Reading a Nanobody Interface One Mutant at a Time

The target is a putative RNA-binding Zn ribbon-like protein from Streptomyces, and the binder is a nanobody of 113 residues. Residues are numbered sequentially along each chain shown, not by an antibody scheme.

Target sequence: MLINHDTRCALDAVVDLVNTAPDGEEPDRLPDVAALSDFVSRNAISDVGALGKRELAAVLATRSRFVEVFAATDTPSAAELLNAMVAAAGTTPQLTDHDGYDWHVHYFAPGASIADHLAADGGMALAFLLVAGERERLRRCEAPDCRRAFVDLSRNRSRRYCDSRTCGNRLHVAAYRARRREAGGLGSGDGLQRQGPQVQPSDA

Starting binder sequence: DVQLQASGGGSVQAGGSLRLSCVASQNLNTFLLLGWYRQVPGSQRERVALILLVLTSYAGSVEGRFTISRDNAKNSIYLQMNNLKPEDSAVYYCRAQRADAYWGQGTQVTVSS

This is the structural model for those sequences.
Amino acid sequence: MLINHDTRCALDAVVDLVNTAPDGEEPDRLPDVAALSDFVSRNAISDVGALGKRELAAVLATRSRFVEVFAATDTPSAAELLNAMVAAAGTTPQLTDHDGYDWHVHYFAPGASIADHLAADGGMALAFLLVAGERERLRRCEAPDCRRAFVDLSRNRSRRYCDSRTCGNRLHVAAYRARRREAGGLGSGDGLQRQGPQVQPSDA
Amino acid sequence: DVQLQASGGGSVQAGGSLRLSCVASQNLNTFLLLGWYRQVPGSQRERVALILLVLTSYAGSVEGRFTISRDNAKNSIYLQMNNLKPEDSAVYYCRAQRADAYWGQGTQVTVSS
Repeated sequence: MLINHDTRCALDAVVDLVNTAPDGEEPDRLPDVAALSDFVSRNAISDVGALGKRELAAVLATRSRFVEVFAATDTPSAAELLNAMVAAAGTTPQLTDHDGYDWHVHYFAPGASIADHLAADGGMALAFLLVAGERERLRRCEAPDCRRAFVDLSRNRSRRYCDSRTCGNRLHVAAYRARRREAGGLGSGDGLQRQGPQVQPSDA
Repeated sequence: DVQLQASGGGSVQAGGSLRLSCVASQNLNTFLLLGWYRQVPGSQRERVALILLVLTSYAGSVEGRFTISRDNAKNSIYLQMNNLKPEDSAVYYCRAQRADAYWGQGTQVTVSS
């Protein structure tokens, strides 16, 4: 799926925000204003004023709305959440002059909060996905013990893991070990020689 | 089964005004995109005005003359059409969309010179 840079950046920020929420034994990754400041910095959100406890509380409320959008089981419910969230934000999105149809949300009105910016930018980006019939791209990782949210932007809607190099690989290793236990039982697998990692990189 | 009922069309002299209305059978907040399109016989249906959440967009030929709005309490979408021109004569259709698009039955607007 092809999306413009601003929409991609807004989706990345929403995914990051959702993944700060506590989940099972995972702690809340936005416990204080310092964590909020780090979040703002890593998502390159500029032109924010001072961040305090009021701003944190508002961001946490916005986070909860996005968590609900990822959990929604139908498009009407997701649409209702997005309409409420963006209407409450009170921001005025601005269009860029790129082909006359690029929605551009890199702005703050005087008095706009960071939570309103996130709700407007993220809400509009998610609305583009939902209008395109792409709600199923809002996913949670399928790896055991991982519940991280992600947006599947693969061409064939085939992405199942938040990071295929870690979560996908752990499943492959676990499946390999399960097959060895079923085939050989305990204590007697030394006759089976697989290509060990005999390859030593000559550097590092 | 989303039903949209369009009304408010009619005949008017050039320079006149009309207000189109569209009543939805479901809460407007269950949709993401609301809009008005128009069609002249023998042509494709063309976009006139859209609302995507809080953002509005207009065709260049109507910008500054037409205004789209919504009233959630009445489940209604409106098109205020000012300074009408003969080339605005068409059947106007309202649209509501989430993944699927739903259309009103159309309302005729005829502008005489």

Every structure and every outcome described here was computed by a model; nothing was measured in a laboratory.

The site on the target combined helical residues, among them T75, P76, A79, E80, L82, N83, V86, M124, A127, L130 and V131, with loop residues such as P93, L95, D97, G100 and W103. Much of it was hydrophobic, with a few polar or charged spots. In the starting model, the binder's CDR1 (N29 to L32) lay against the helices, CDR2 (L52 to S57) reached from the helices to the loops, and R98 in CDR3 sat against T75 and P76. Each mutant below was built on the current lead, which at first was the starting design.

Mutant 1 carried L55N/R98K/A99S. It was predicted to bind far worse, and the lead stayed unchanged. Binder L55 had packed against target P93 and M124, R98 against T75 and P76, while A99 made only slight contact. The model could not place the mutant reliably, so no new contacts can be read. Polar asparagine probably suits the P93 and M124 surface poorly, but the three mutations were not separated.

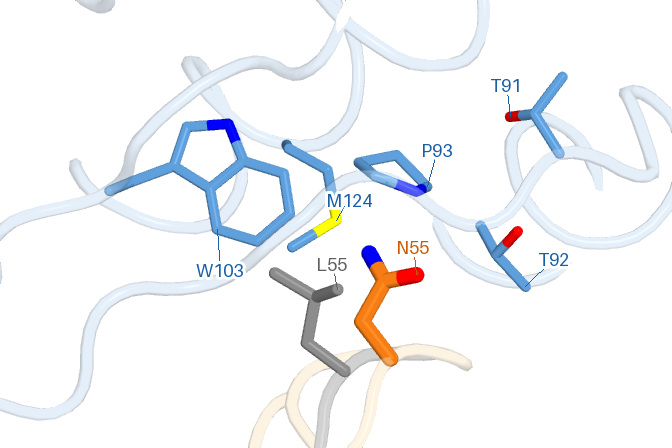
Close-up of L55N, with the old side chain in gray, the new one in orange and target residues T91, T92, P93, W103 and M124 in blue. Each close-up shows one of several predicted models, with close polar atoms joined by dashes; the text follows the consensus of the predictions, so the two can differ.

Mutant 2 carried L53F/S57K/A99S. It was predicted to bind better and became the current lead. L53 had touched target N83, V86, M124 and A127; F53 kept those and added L82 and G123. K57 kept the contact with W103 and added L95, which L55 now reached too. S99 touched the target as lightly as alanine had. The larger aromatic side chain likely covers more of the hydrophobic patch, though the gain belongs to the set.

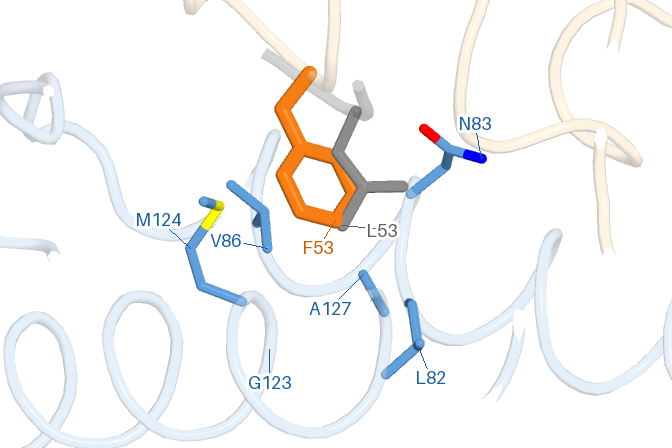
Close-up of L53F with target residues L82, N83, V86, G123, M124 and A127.

Mutant 3 carried K57R/R98K/S99A. Binding was predicted to be far weaker, so all three were dropped. K57 had packed on target L95 and W103, and R98 on T75 and P76. No trustworthy placement came back. Two of the swaps kept a positive charge and the third restored the starting alanine, so the contacts do not explain so large a loss.

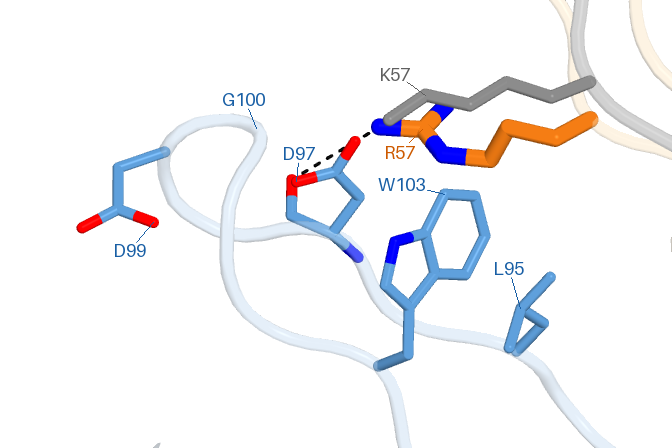
Close-up of K57R with target residues L95, D97, D99, G100 and W103.

Mutant 4 carried F31L/L32Q/R98K. It was predicted to bind far worse and was not kept. Binder L32 had been packed among target A79, A127, L130 and V131, while F31 held N83 through its backbone. The mutant's pose was too uncertain to interpret. Polar glutamine in that hydrophobic setting is a plausible cause, but not an isolated one.

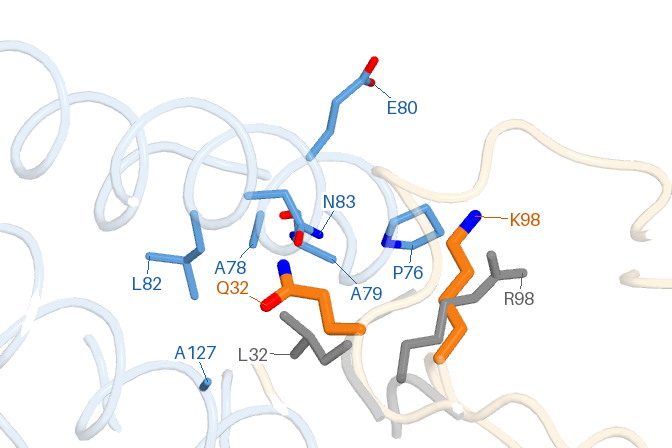
Close-up of L32Q and R98K, laid onto the earlier design's pose, with target residues P76, A78, A79, E80, L82, N83 and A127.

Mutant 5 carried L32F/R98M/S99A. This too was predicted to weaken binding greatly, and the lead stood. Position 32 remained hydrophobic this time, but phenylalanine is bulkier than leucine and may not fit among A79, A127, L130 and V131. R98M also removed a positive charge beside T75 and P76. With no dependable pose, the blame cannot be divided.

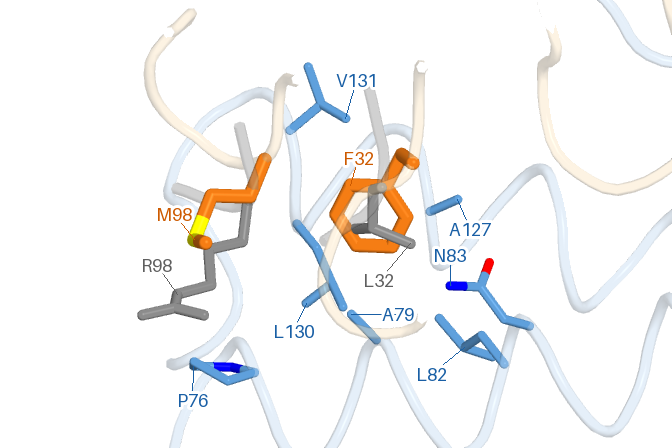
Close-up of L32F and R98M with target residues P76, A79, L82, N83, A127, L130 and V131.

Mutant 6 carried F31Y/L50Y/F53N. It was predicted to bind far worse and was set aside. In the lead, F53 covered target L82, N83, V86, G123, M124 and A127, and L50 packed on W103. The model gave no reliable arrangement for the mutant. Small, polar asparagine would be expected to cover that patch poorly, though the two tyrosines may have contributed.

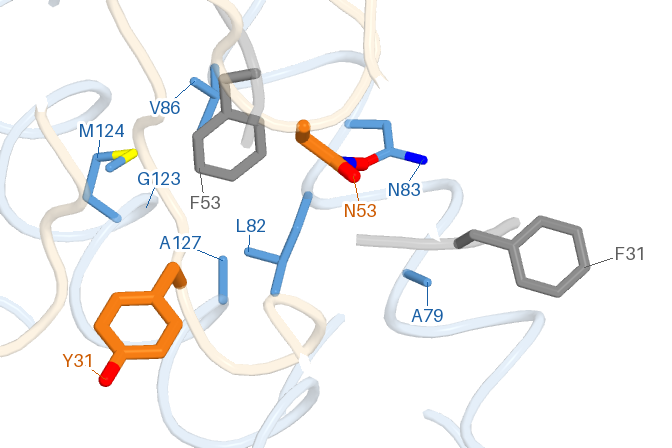
Close-up of F53N and F31Y with target residues A79, L82, N83, V86, G123, M124 and A127.

Mutant 7 carried T30W/L52V/L55T. Its predicted binding was far worse, leaving the lead in place. T30 had packed on target P76, L52 on W103 and M124, and L55 on P93, L95, W103 and M124. None of these could be traced in the mutant, whose placement was unreliable. Valine and threonine are smaller than leucine and probably cover less of this surface, while tryptophan is far larger than threonine; any of the three could matter.

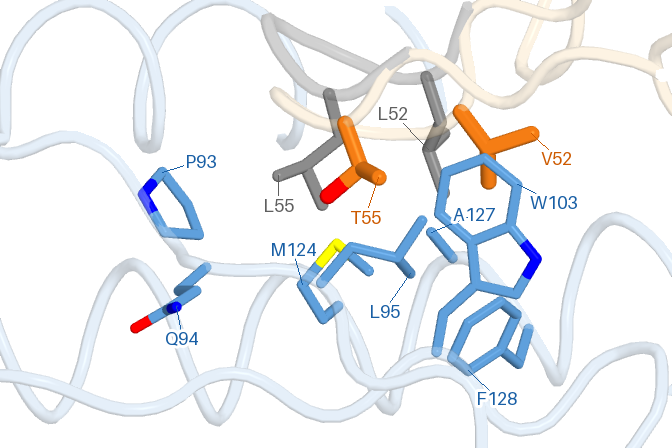
Close-up of L55T and L52V, laid onto the earlier design's pose, with target residues P93, Q94, L95, W103, M124, A127 and F128.

Mutant 8 carried N29D/F31Y/L33F. It was predicted to bind far worse and was discarded. The backbone of N29 had hydrogen-bonded with the backbone of target E80 and also to N83, and L33 had packed on V131. Again the modelled position was not dependable. Aspartate would bring a negative charge near negatively charged E80, a likely but unproven source of trouble.

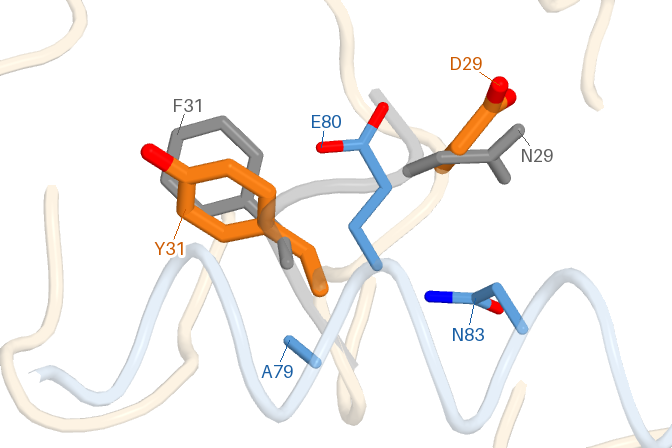
Close-up of N29D and F31Y, laid onto the earlier design's pose, with target residues A79, E80 and N83.

Mutant 9 carried R98N alone. It was predicted to bind about as well as the current lead, which was retained. R98 had packed on target T75 and P76; N98 kept only T75. Elsewhere, binder N27 gained a hydrogen bond to E80, which may have offset the smaller side chain's lost contact.

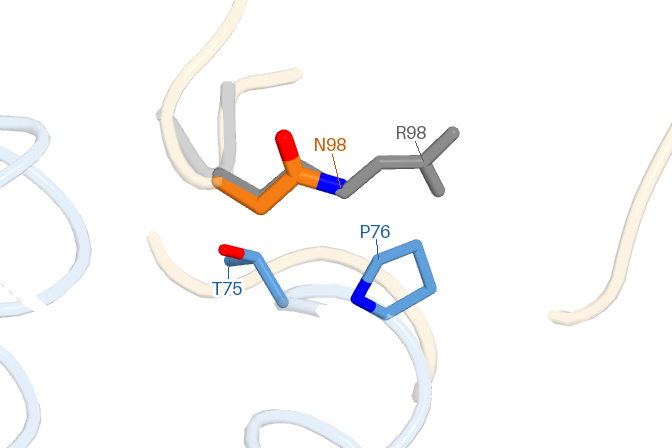
Close-up of R98N with target residues T75 and P76.

Mutant 10 carried F31L alone. Predicted binding was essentially unchanged, and the lead stayed. The backbone hydrogen bond from position 31 to target N83 survived, which probably explains why the side chain mattered little. Q97 and R98 also picked up contacts with V131, without a clear benefit.

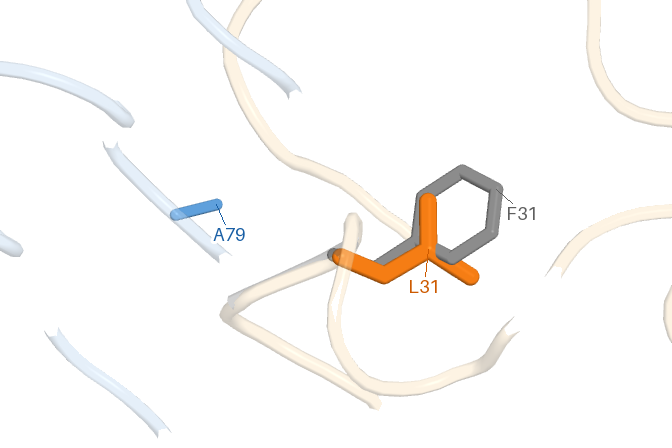
Close-up of F31L with target residue A79.

Mutant 11 carried L33V/F53I/R98L. It was predicted to bind worse, and the lead was kept. V33 still packed on target V131, and L98 held T75 and P76 while adding A79. I53 kept most of phenylalanine's contacts but lost G123. The smaller, non-aromatic side chain may fill the patch less well, although the mutations were tested only together.

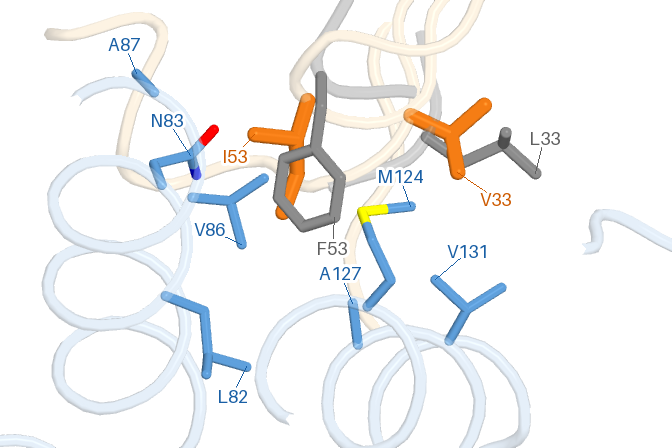
Close-up of F53I and L33V with target residues L82, N83, V86, A87, M124, A127 and V131.

Mutant 12 carried S99G alone. It was predicted to strengthen binding and became the current lead, with F53 and K57 still in place. Position 99 made the same slight contact with target T75, L130, V131 and G133 as before, while neighboring Q97 now packed on V131. Removing a polar side chain beside largely hydrophobic residues may have helped.

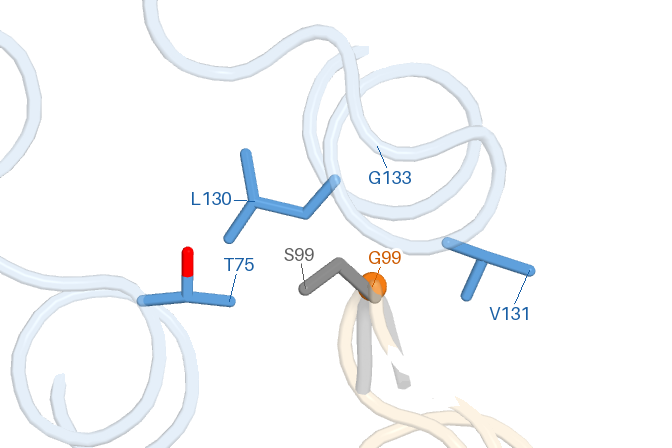
Close-up of S99G with target residues T75, L130, V131 and G133.

Mutant 13 carried G99P alone. It was predicted to bind far worse and was rejected. P99 packed more firmly on target V131 and G133, yet contacts were lost elsewhere: L32 with L82, L55 with W103, and Q97 with V131. Proline is bulkier and more rigid than glycine, so it may have disturbed the surrounding fit.

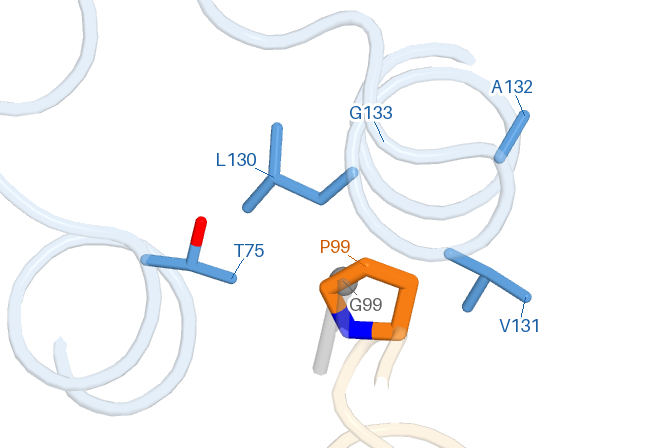
Close-up of G99P with target residues T75, L130, V131, A132 and G133.

Mutant 14 carried N29G/T30S/K57T. Binding was predicted to be worse, and the lead stood. K57 had formed a salt bridge with target D97, hydrogen-bonded to the backbone of G100, and packed on L95 and W103; T57 only grazed L95 and D97. G29 kept the bond to N83 but lost the one with E80, while S30 still packed on P76. Losing lysine's positive charge near D97 is a likely contributor, not a proven one.

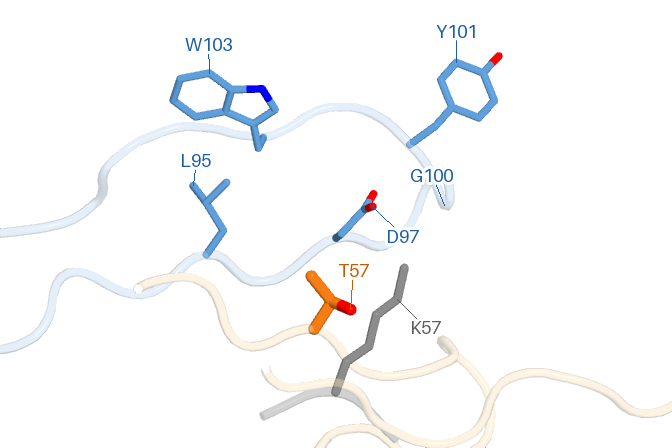
Close-up of K57T with target residues L95, D97, G100, Y101 and W103.

Mutant 15 carried F31L alone, now beside G99. It was predicted to bind about equally well, so the lead did not change. The backbone bond to target N83 persisted, consistent with a minor role for this side chain. Small losses, L32 with L82 and F53 with G123, did not shift the outcome noticeably.

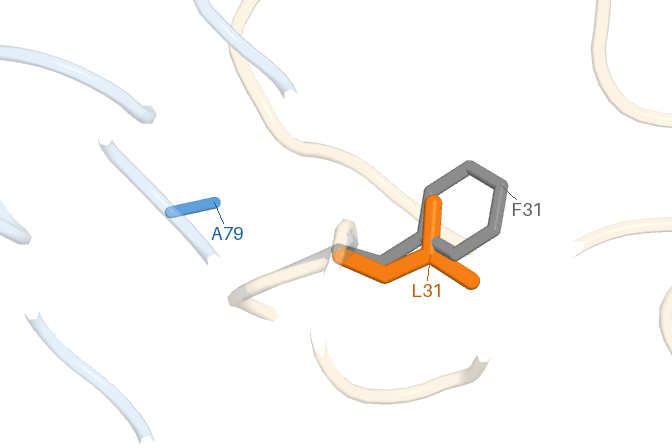
Close-up of F31L with target residue A79.

Mutant 16 carried F53N alone. It was predicted to bind far worse, and the lead was retained. N53 hydrogen-bonded to target N83 and packed on V86, but the broad contact with L82, G123, M124 and A127 was gone. A new salt bridge between binder R47 and D97 did not compensate. A small polar side chain seems a poor substitute for an aromatic one on this patch.

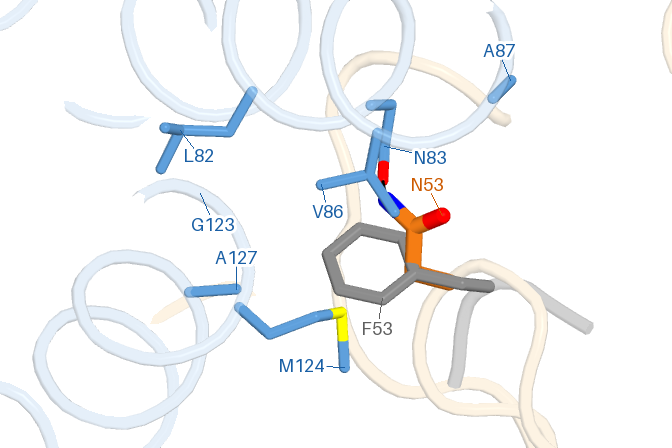
Close-up of F53N with target residues L82, N83, V86, A87, G123, M124 and A127.

The overall best was therefore the mutant 12 design, which differs from the start by L53F/S57K/A99G and is predicted to bind far better than it.

Final binder sequence: DVQLQASGGGSVQAGGSLRLSCVASQNLNTFLLLGWYRQVPGSQRERVALILFVLTKYAGSVEGRFTISRDNAKNSIYLQMNNLKPEDSAVYYCRAQRGDAYWGQGTQVTVSS

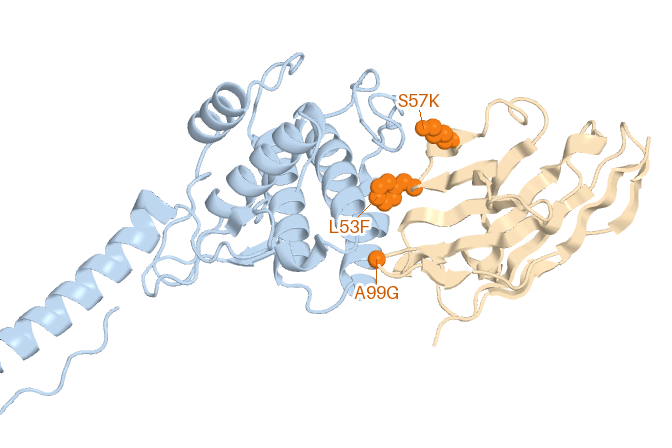
The whole final complex, with the target in pale blue, the binder in pale orange and the side chains that differ from the start as orange spheres.

What does this target want from a binder? The predictions most clearly favor a large aromatic side chain at position 53, over target L82, V86, M124 and A127: asparagine alone was far worse, and isoleucine was worse within a group. At 57 they favor lysine, which can pair with D97 and reach L95 and W103, though its replacements, arginine included, were tested only in groups. At 99 they favor glycine over serine and argue strongly against proline.

Around these, L32, L52 and L55 supply hydrophobic contact. Keeping them is the cautious choice, since every replacement came in a group that did far worse. N29 and F31 contribute backbone hydrogen bonds; leucine was tolerated at 31, whereas changes at 29 were never isolated. At 98, asparagine matched arginine, while lysine, methionine and leucine appeared only in losing groups. The pattern to avoid is a small polar side chain on the hydrophobic patch, and a rigid residue at 99.